Side-chain changes in a minibinder against a zinc ribbon protein

The target is a zinc ribbon domain-containing protein from Bacillota.

Target sequence: MICSYCQTENDSLREECEFCGAPLRKRRPQLKDFIHLDQCELLFNELILFHTYDLLILVRLVREERTNCYNLMRTVQKGSESVEIDSDTLAFAESEYRRYTARLRVLEGILIDRMGYKPKRIDDKLLKSLKLKVERWKGNGEQ

Starting minibinder, 91 residues: MSELEIKTMLRRFLRMYYFFKVLLKMGDADPEFYGENKEEIERSKERAYKIAVEIREKAIGLMTKEERKSANSLLEEFDAISKFAKRKLSQ

Modelled complex:
């Protein structure tokens, strides 16, 4: 039985996919044409419907954005030691970092529930190997 | 374009704009910092500009009247600061 979410082959007696933890007897989710950063703000009950491949792309995007937010926050903090910076700028920088940190925890929690771990690095090699699995199953039964 | 996409685009603009503005202010206060960081100041300005173009082309027409007023005020502020920085960076 092929998992509708991550395309992993499973024993037909399983209720949940051994790779991603998704229900095996639900209708197959489709890969999205494009993953946008803003999708990390979706509700939990919407995020759990994402294909695991799309979730991994989204986590990579959020990790990058969180790093950008951290760099802003550190730059603003450093700048405040030498020049006057308004409180709204500092508050914004902190809130953006906290926002993406929280969203990242939600997304990584879903990955842990599905995969049993969160990848330390989501690189092109990991994504390519999963993409090849998805494309193979698309050719076999994608409608 | 969803409301979520618009908000995310505006927040990304604000982050890059504030990054640019803080670096520029530090450079105004310290010529050595300016010389060492001139490229970063220019890069952050260009990144903010690209997002500003995207907001004007894709998002402004989808906003409420109050949202548009706020967004345009912010974009006009950025334009003014960018013109100031352009003159300084060219000297």
């Amino acid at each position: 039985m092929i998992c509708s979410y991550c395309q992993t082959e499973n024993d037909s007696l399983r209720e949940e996919c051994e790779f991603c933890g998704a229900p095996l007897r639900k209708r197959r989710p489709q890969l999205k044409d494009f993953i946008h950063l803003d999708q990390c703000e979706l509700l939990f009950n919407e995020l759990i419907l994402f294909h695991t491949y799309d979730l991994l792309i989204l986590v990579r995007l959020v990790r990058e954005e969180r790093t950008n937010c951290y760099n802003l926050m550190r730059t603003v903090q450093k700048g405040s030691e030498s020049v006057e910076i308004d409180s709204d700028t500092l508050a914004f920088a902190e809130s953006e970092y906290r926002r993406y940190t929280a969203r990242l925890r939600v997304l990584e929690g879903i990955l842990i529930d599905r995969m049993g771990y969160k990848p330390k690095r989501i690189d092109d090699k990991l994504l390519k190997s999963l993409k090849l699995k998805v494309e193979r199953w698309k050719g076999n039964g994608e409608q | 374009m969803s409301e979520l996409e618009i908000k995310t685009m505006l927040r990304r603009f604000l982050r890059m704009y504030y990054f640019f503005k803080v670096l520029l202010k530090m450079g105004d206060a310290d010529p050595e910092f300016y010389g060492e960081n001139k490229e970063e100041i220019e890069r952050s300005k260009e990144r903010a500009y690209k997002i500003a173009v995207e907001i004007r082309e894709k998002a402004i027409g989808l906003m409420t009247k109050e949202e548009r007023k706020s967004a345009n005020s912010l974009l006009e502020e950025f334009d003014a600061i960018s013109k100031f920085a352009k003159r300084k960076l060219s000297q």

All structures and outcomes here come from a prediction model, not from measurement, and real binding may differ.

Round 1 makes the change R11F in the binder's first helix, and the design ranks far worse than the start. R11 forms salt bridges with the target's E41 and E96, despite lying near its positively charged R99. Phenylalanine only grazes the target's D38 and R99, and the binder shifts. The lost charge pairing probably explains the drop. The starting design remains the template, the best design so far, on which each change is made and judged.

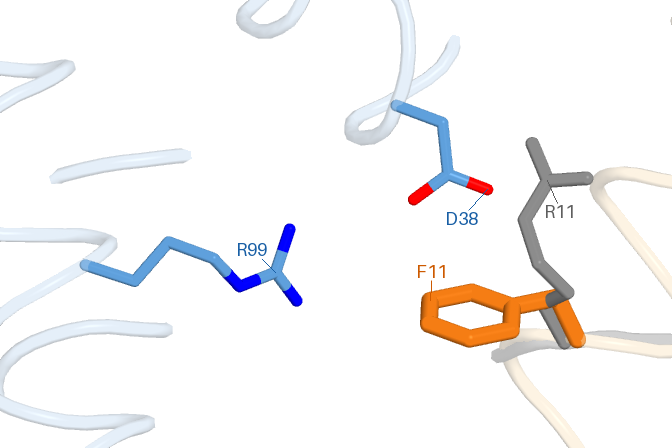
R11F near target D38 and R99, with the old binder laid onto the new pose, the old side chain gray, the new one orange and target residues blue. Each close-up shows one of several predicted models, with close polar atoms joined by dashes; the description keeps to bonds found in a majority of the models.

Round 2 combines Y18R and F19Y, and predicted binding is greatly reduced. Y18 rests against the target's T89 and F92, whereas arginine keeps only F92. Either ring at position 19 meets the target's L72 and T75. Elsewhere, binder R12 loses its salt bridge to target E65, and binder V22 parts from target T75 and I85. Neither change can be blamed alone.

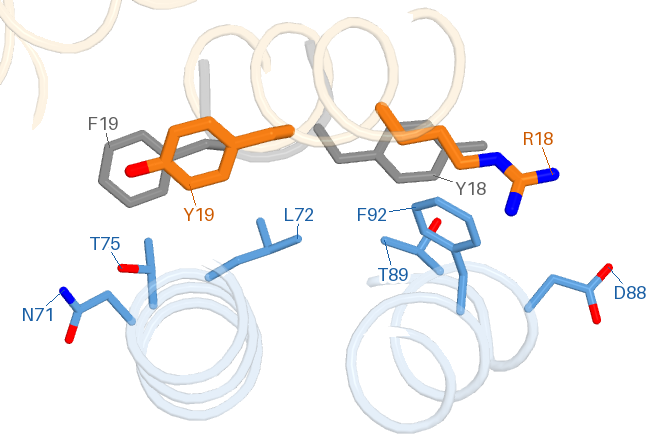
Y18R and F19Y among target residues including L72, T75, T89 and F92.

In round 3, L23Q is computed to be unfavorable. Leucine sits against the target's T75, while glutamine finds no lasting partner. A nonpolar side chain may be the better match for that threonine's methyl group.

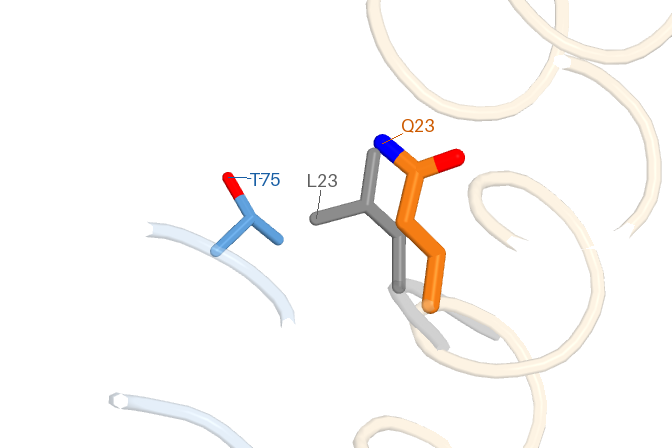
L23Q beside target T75.

Round 4 tries L4R, which is predicted to strengthen binding. Leucine touches the target's acidic D38 and E41 but cannot pair with their charges. Arginine keeps those contacts, reaches the target's L42, and forms both a salt bridge to D38 and a hydrogen bond to its backbone. A long, positive side chain seems well suited to this acidic patch, and R4 enters the template.

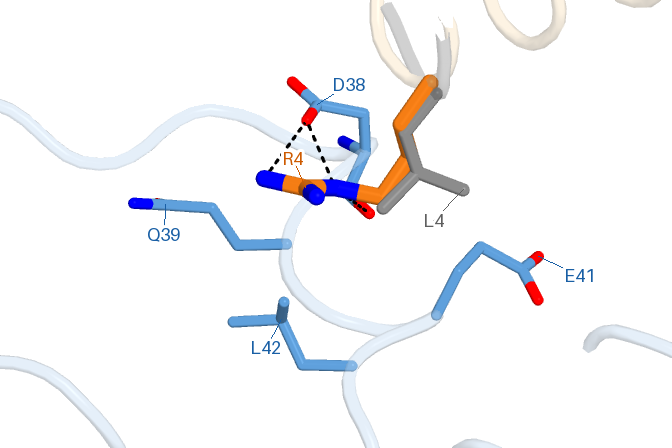
L4R with target D38, Q39, E41 and L42.

With E5L and M26S, round 5 is expected to give a much weaker binder. Leucine at position 5 still touches the target's D38 and removes a negative charge from beside it, which looks harmless. M26 lies against the target's G79, but the short serine only brushes G79 and V83. That lost packing is the likelier cause, though the pair does not isolate it.

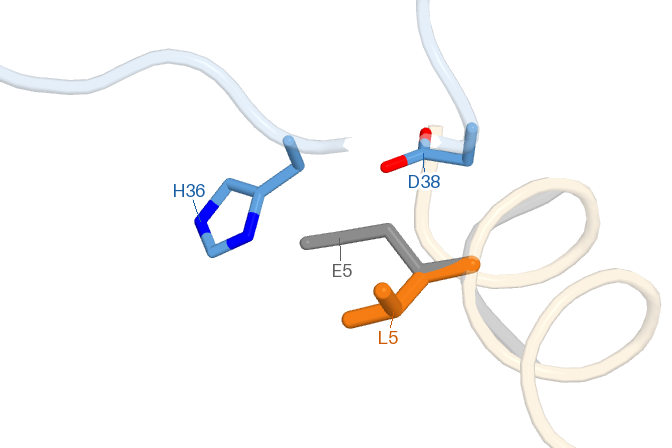
E5L near target H36 and D38.

Round 6 introduces L14F and ranks far worse. Leucine leans on the target's F92, while phenylalanine holds no stable contact. The binder shifts, so its R11 loses the salt bridge to target E41 and its V22 leaves target T75. The larger, rigid ring may not fit where leucine does, even with an aromatic partner nearby.

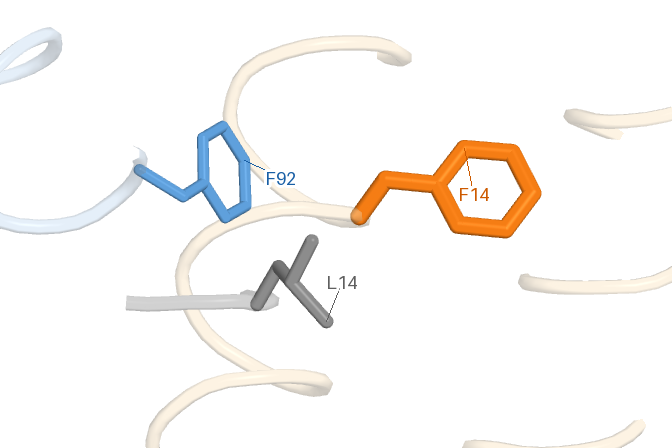
L14F beside target F92.

In round 7 the change is F19D, and predicted binding is improved. Phenylalanine covers the target's L72 and T75, and aspartate trades that packing for a hydrogen bond to T75, which may account for the gain. Other contacts move too: binder M26 reaches target K78, and binder R15 gains target N68 while losing its salt bridge to E96. The template takes D19.

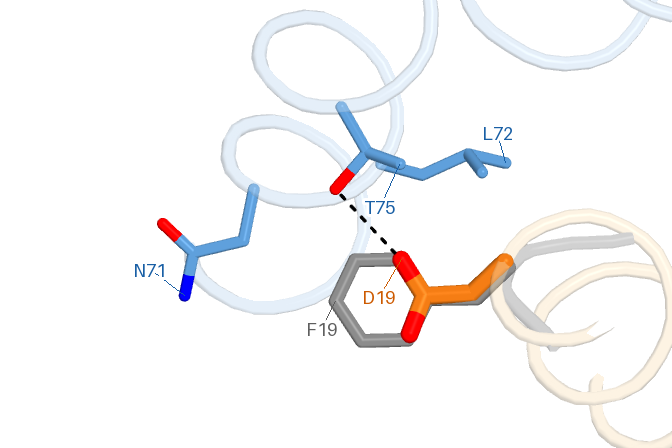
F19D with target N71, L72 and T75.

Round 8 pairs R15T with D19Y, and the design ranks better. R15 forms a salt bridge with the target's E65 and stretches across its N68, C69, L72 and F92. Threonine keeps just N68 and C69. Tyrosine at position 19 gives up the hydrogen bond but spreads over the target's N71, L72 and T75. Binder M16 now meets target N68, while binder R12 loses its own salt bridge to E65. Broader packing may outweigh the lost charge pairs, but the credit cannot be divided between the changes. Both join the template.

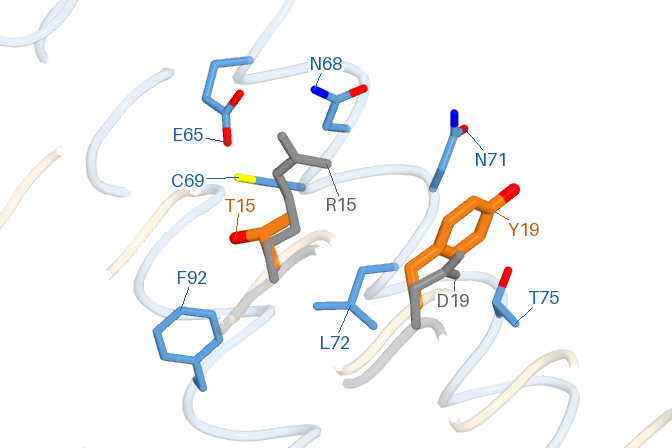
R15T and D19Y among target residues including E65, N68, C69, N71, L72 and T75.

R4G and T15S, in round 9, are predicted to weaken binding. Without a side chain, position 4 loses its hold on the target's D38, E41 and L42, leaving only a faint touch on D38. Serine at position 15 contacts the target's F92 instead of N68 and C69. Round 4 suggests that losing arginine matters, although serine may add to the cost.

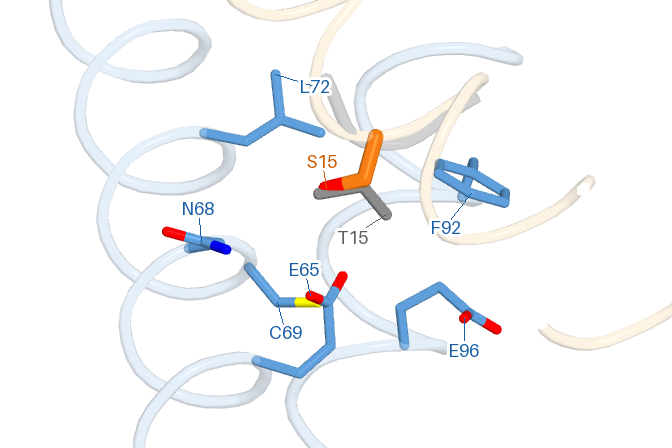
T15S with target residues including N68, C69, L72 and F92.

Round 10 makes R11V and T15V, a combination computed to be highly unfavorable. In the template, R11 pairs with the target's E96, and T15 sits against its N68 and C69. The variant cannot be placed reliably on the target, so there are no new contacts to interpret. The result agrees with the cost of replacing R11 in round 1, but leaves the effect of V15 unknown.

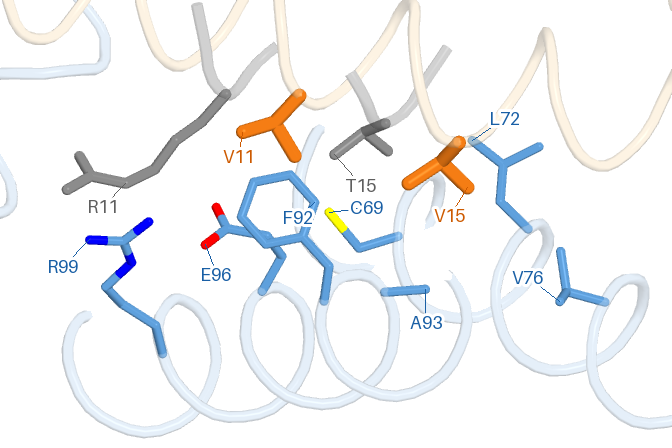
R11V and T15V with target residues including C69, L72, F92, E96 and R99.

Round 11 tests L23F, and predicted binding is reduced. Both side chains touch the target's T75, and the only contact lost is a distant one between binder R11 and target R99. The contacts do not explain the result, but being nonpolar is evidently not enough at position 23.

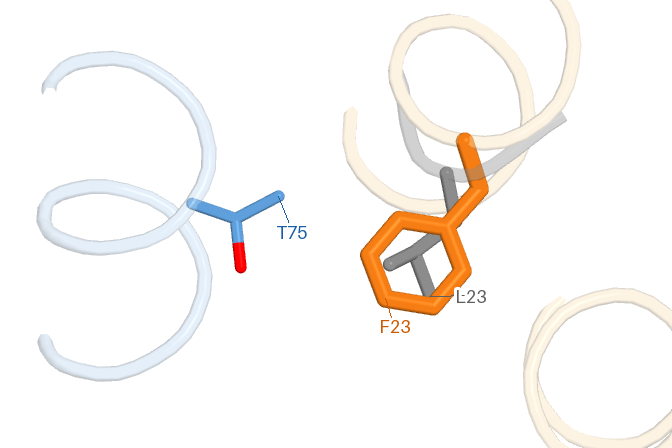
L23F beside target T75.

In round 12, E5F and Y18G leave predicted binding essentially unchanged, and the template stays. Phenylalanine at position 5 touches the target's D38 without glutamate's like charge. Glycine gives up the packing of Y18 on the target's L72, T89 and F92, merely skimming L72, while binder R11 picks up F92. Either the tyrosine matters less than its contacts suggest, or the changes offset each other.

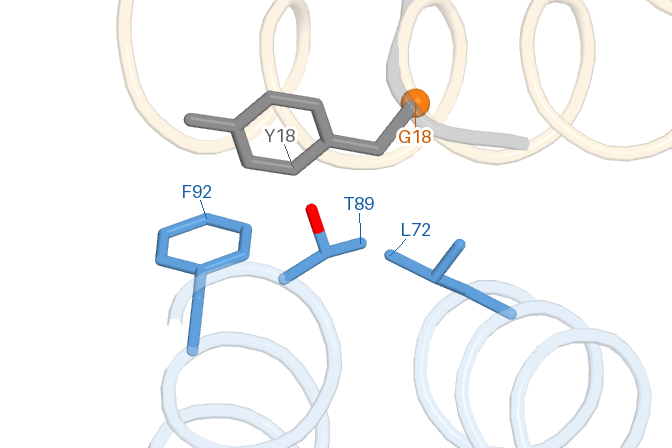
Y18G with target L72, T89 and F92.

Round 13 moves to the binder's second helix with R47S, which ranks about level with the template. Arginine donates a hydrogen bond to the target's N68, and serine makes no consistent contact. That bond appears to add little, perhaps because water can replace it. The template keeps R47.

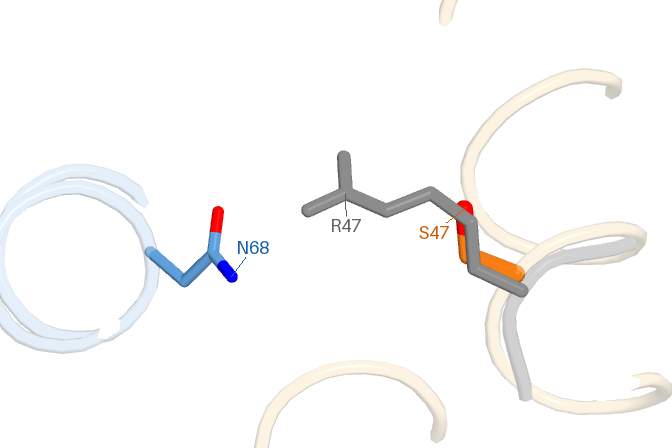
R47S near target N68.

Back on the first helix, round 14 makes M26Q, which is predicted to weaken binding sharply. Methionine's contact with the target's G79 disappears, glutamine settles on nothing in its place, and the binder adopts a different pose. Glycine leaves the target's helix backbone exposed, and a flexible, nonpolar side chain probably covers it better than a polar one. That would also fit the serine in round 5.

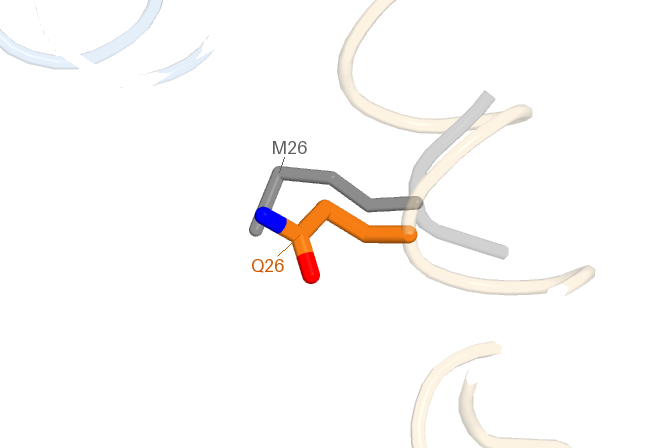
M26Q with the old binder laid onto the new pose and no target residue close enough to draw.

Round 15 brings T8L and L14Y, and the result is expected to be a weaker binder. Position 8 still meets the target's L37 and D38, and position 14 still meets its F92. Binder R11 regains a salt bridge to target E41, while binder R4 slips off target L42. These contacts offer no clear explanation. A ring at position 14 may again be too bulky, but T8L could also be responsible.

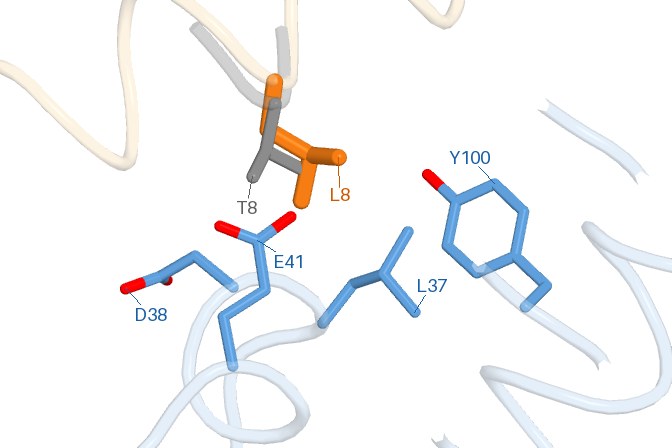
T8L with target L37, D38, E41 and Y100.

T15H, in round 16, ranks worse. Histidine keeps threonine's contacts with the target's N68 and C69 and adds L72 and F92. Salt bridges also appear from binder R11 and K21 to target E41 and D86, respectively. However, binder R12, M16 and Y18 lose their respective contacts with target L37, N68 and L72. The larger side chain may gain its contacts at its neighbors' expense.

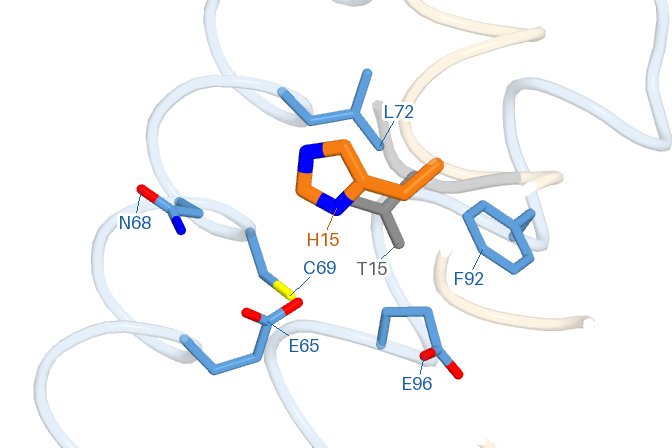
T15H among target residues including N68, C69, L72 and F92.

Round 17 tries L14V, and predicted binding is about the same. Valine rests on the target's F92 as leucine does, suggesting that this spot accepts a smaller aliphatic side chain more readily than a ring. The template retains L14.

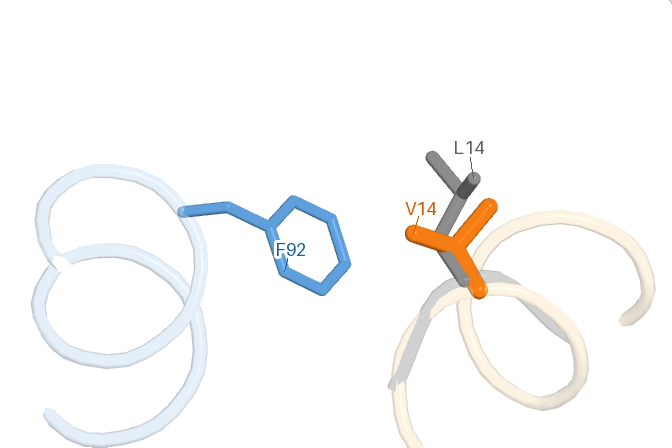
L14V beside target F92.

The best design overall is the template from round 8, which differs from the start by L4R, R15T and F19Y. It ranks far better than the start, and its interface is predicted with confidence.

Final sequence: MSEREIKTMLRRFLTMYYYFKVLLKMGDADPEFYGENKEEIERSKERAYKIAVEIREKAIGLMTKEERKSANSLLEEFDAISKFAKRKLSQ

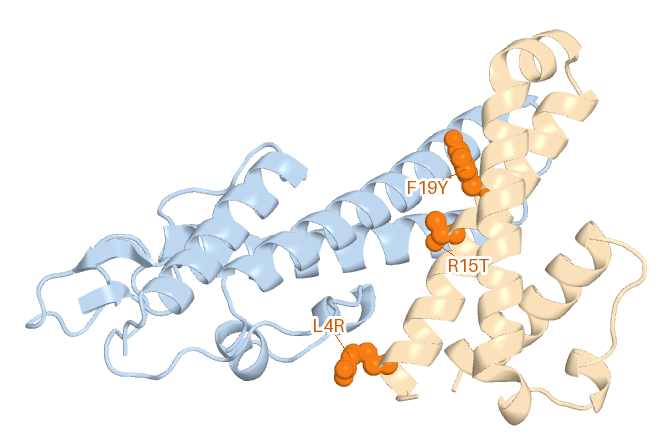
The whole final complex, with the target pale blue, the binder pale orange and side chains that differ from the start as orange spheres.

Against this target, the predictions favor a binding helix with positive charge at one end and nonpolar packing at the other. Binder positions 4 and 11 do best with arginine, pairing with the target's D38 and E96. In the middle, they favor leucine or valine at position 14 against target F92. They also favor, as a pair, a compact threonine at 15 against target N68 and C69 and a tyrosine at 19 across target N71, L72 and T75. Farther along, leucine at 23 suits target T75, and methionine at 26 suits target G79.

The predictions argue against removing either of those arginines, or placing an aromatic ring at 14, histidine at 15, glutamine or phenylalanine at 23, or a polar side chain at 26. Binder position 47 looks more forgiving, and positions 5 and 18 tolerate at least the combination of phenylalanine and glycine.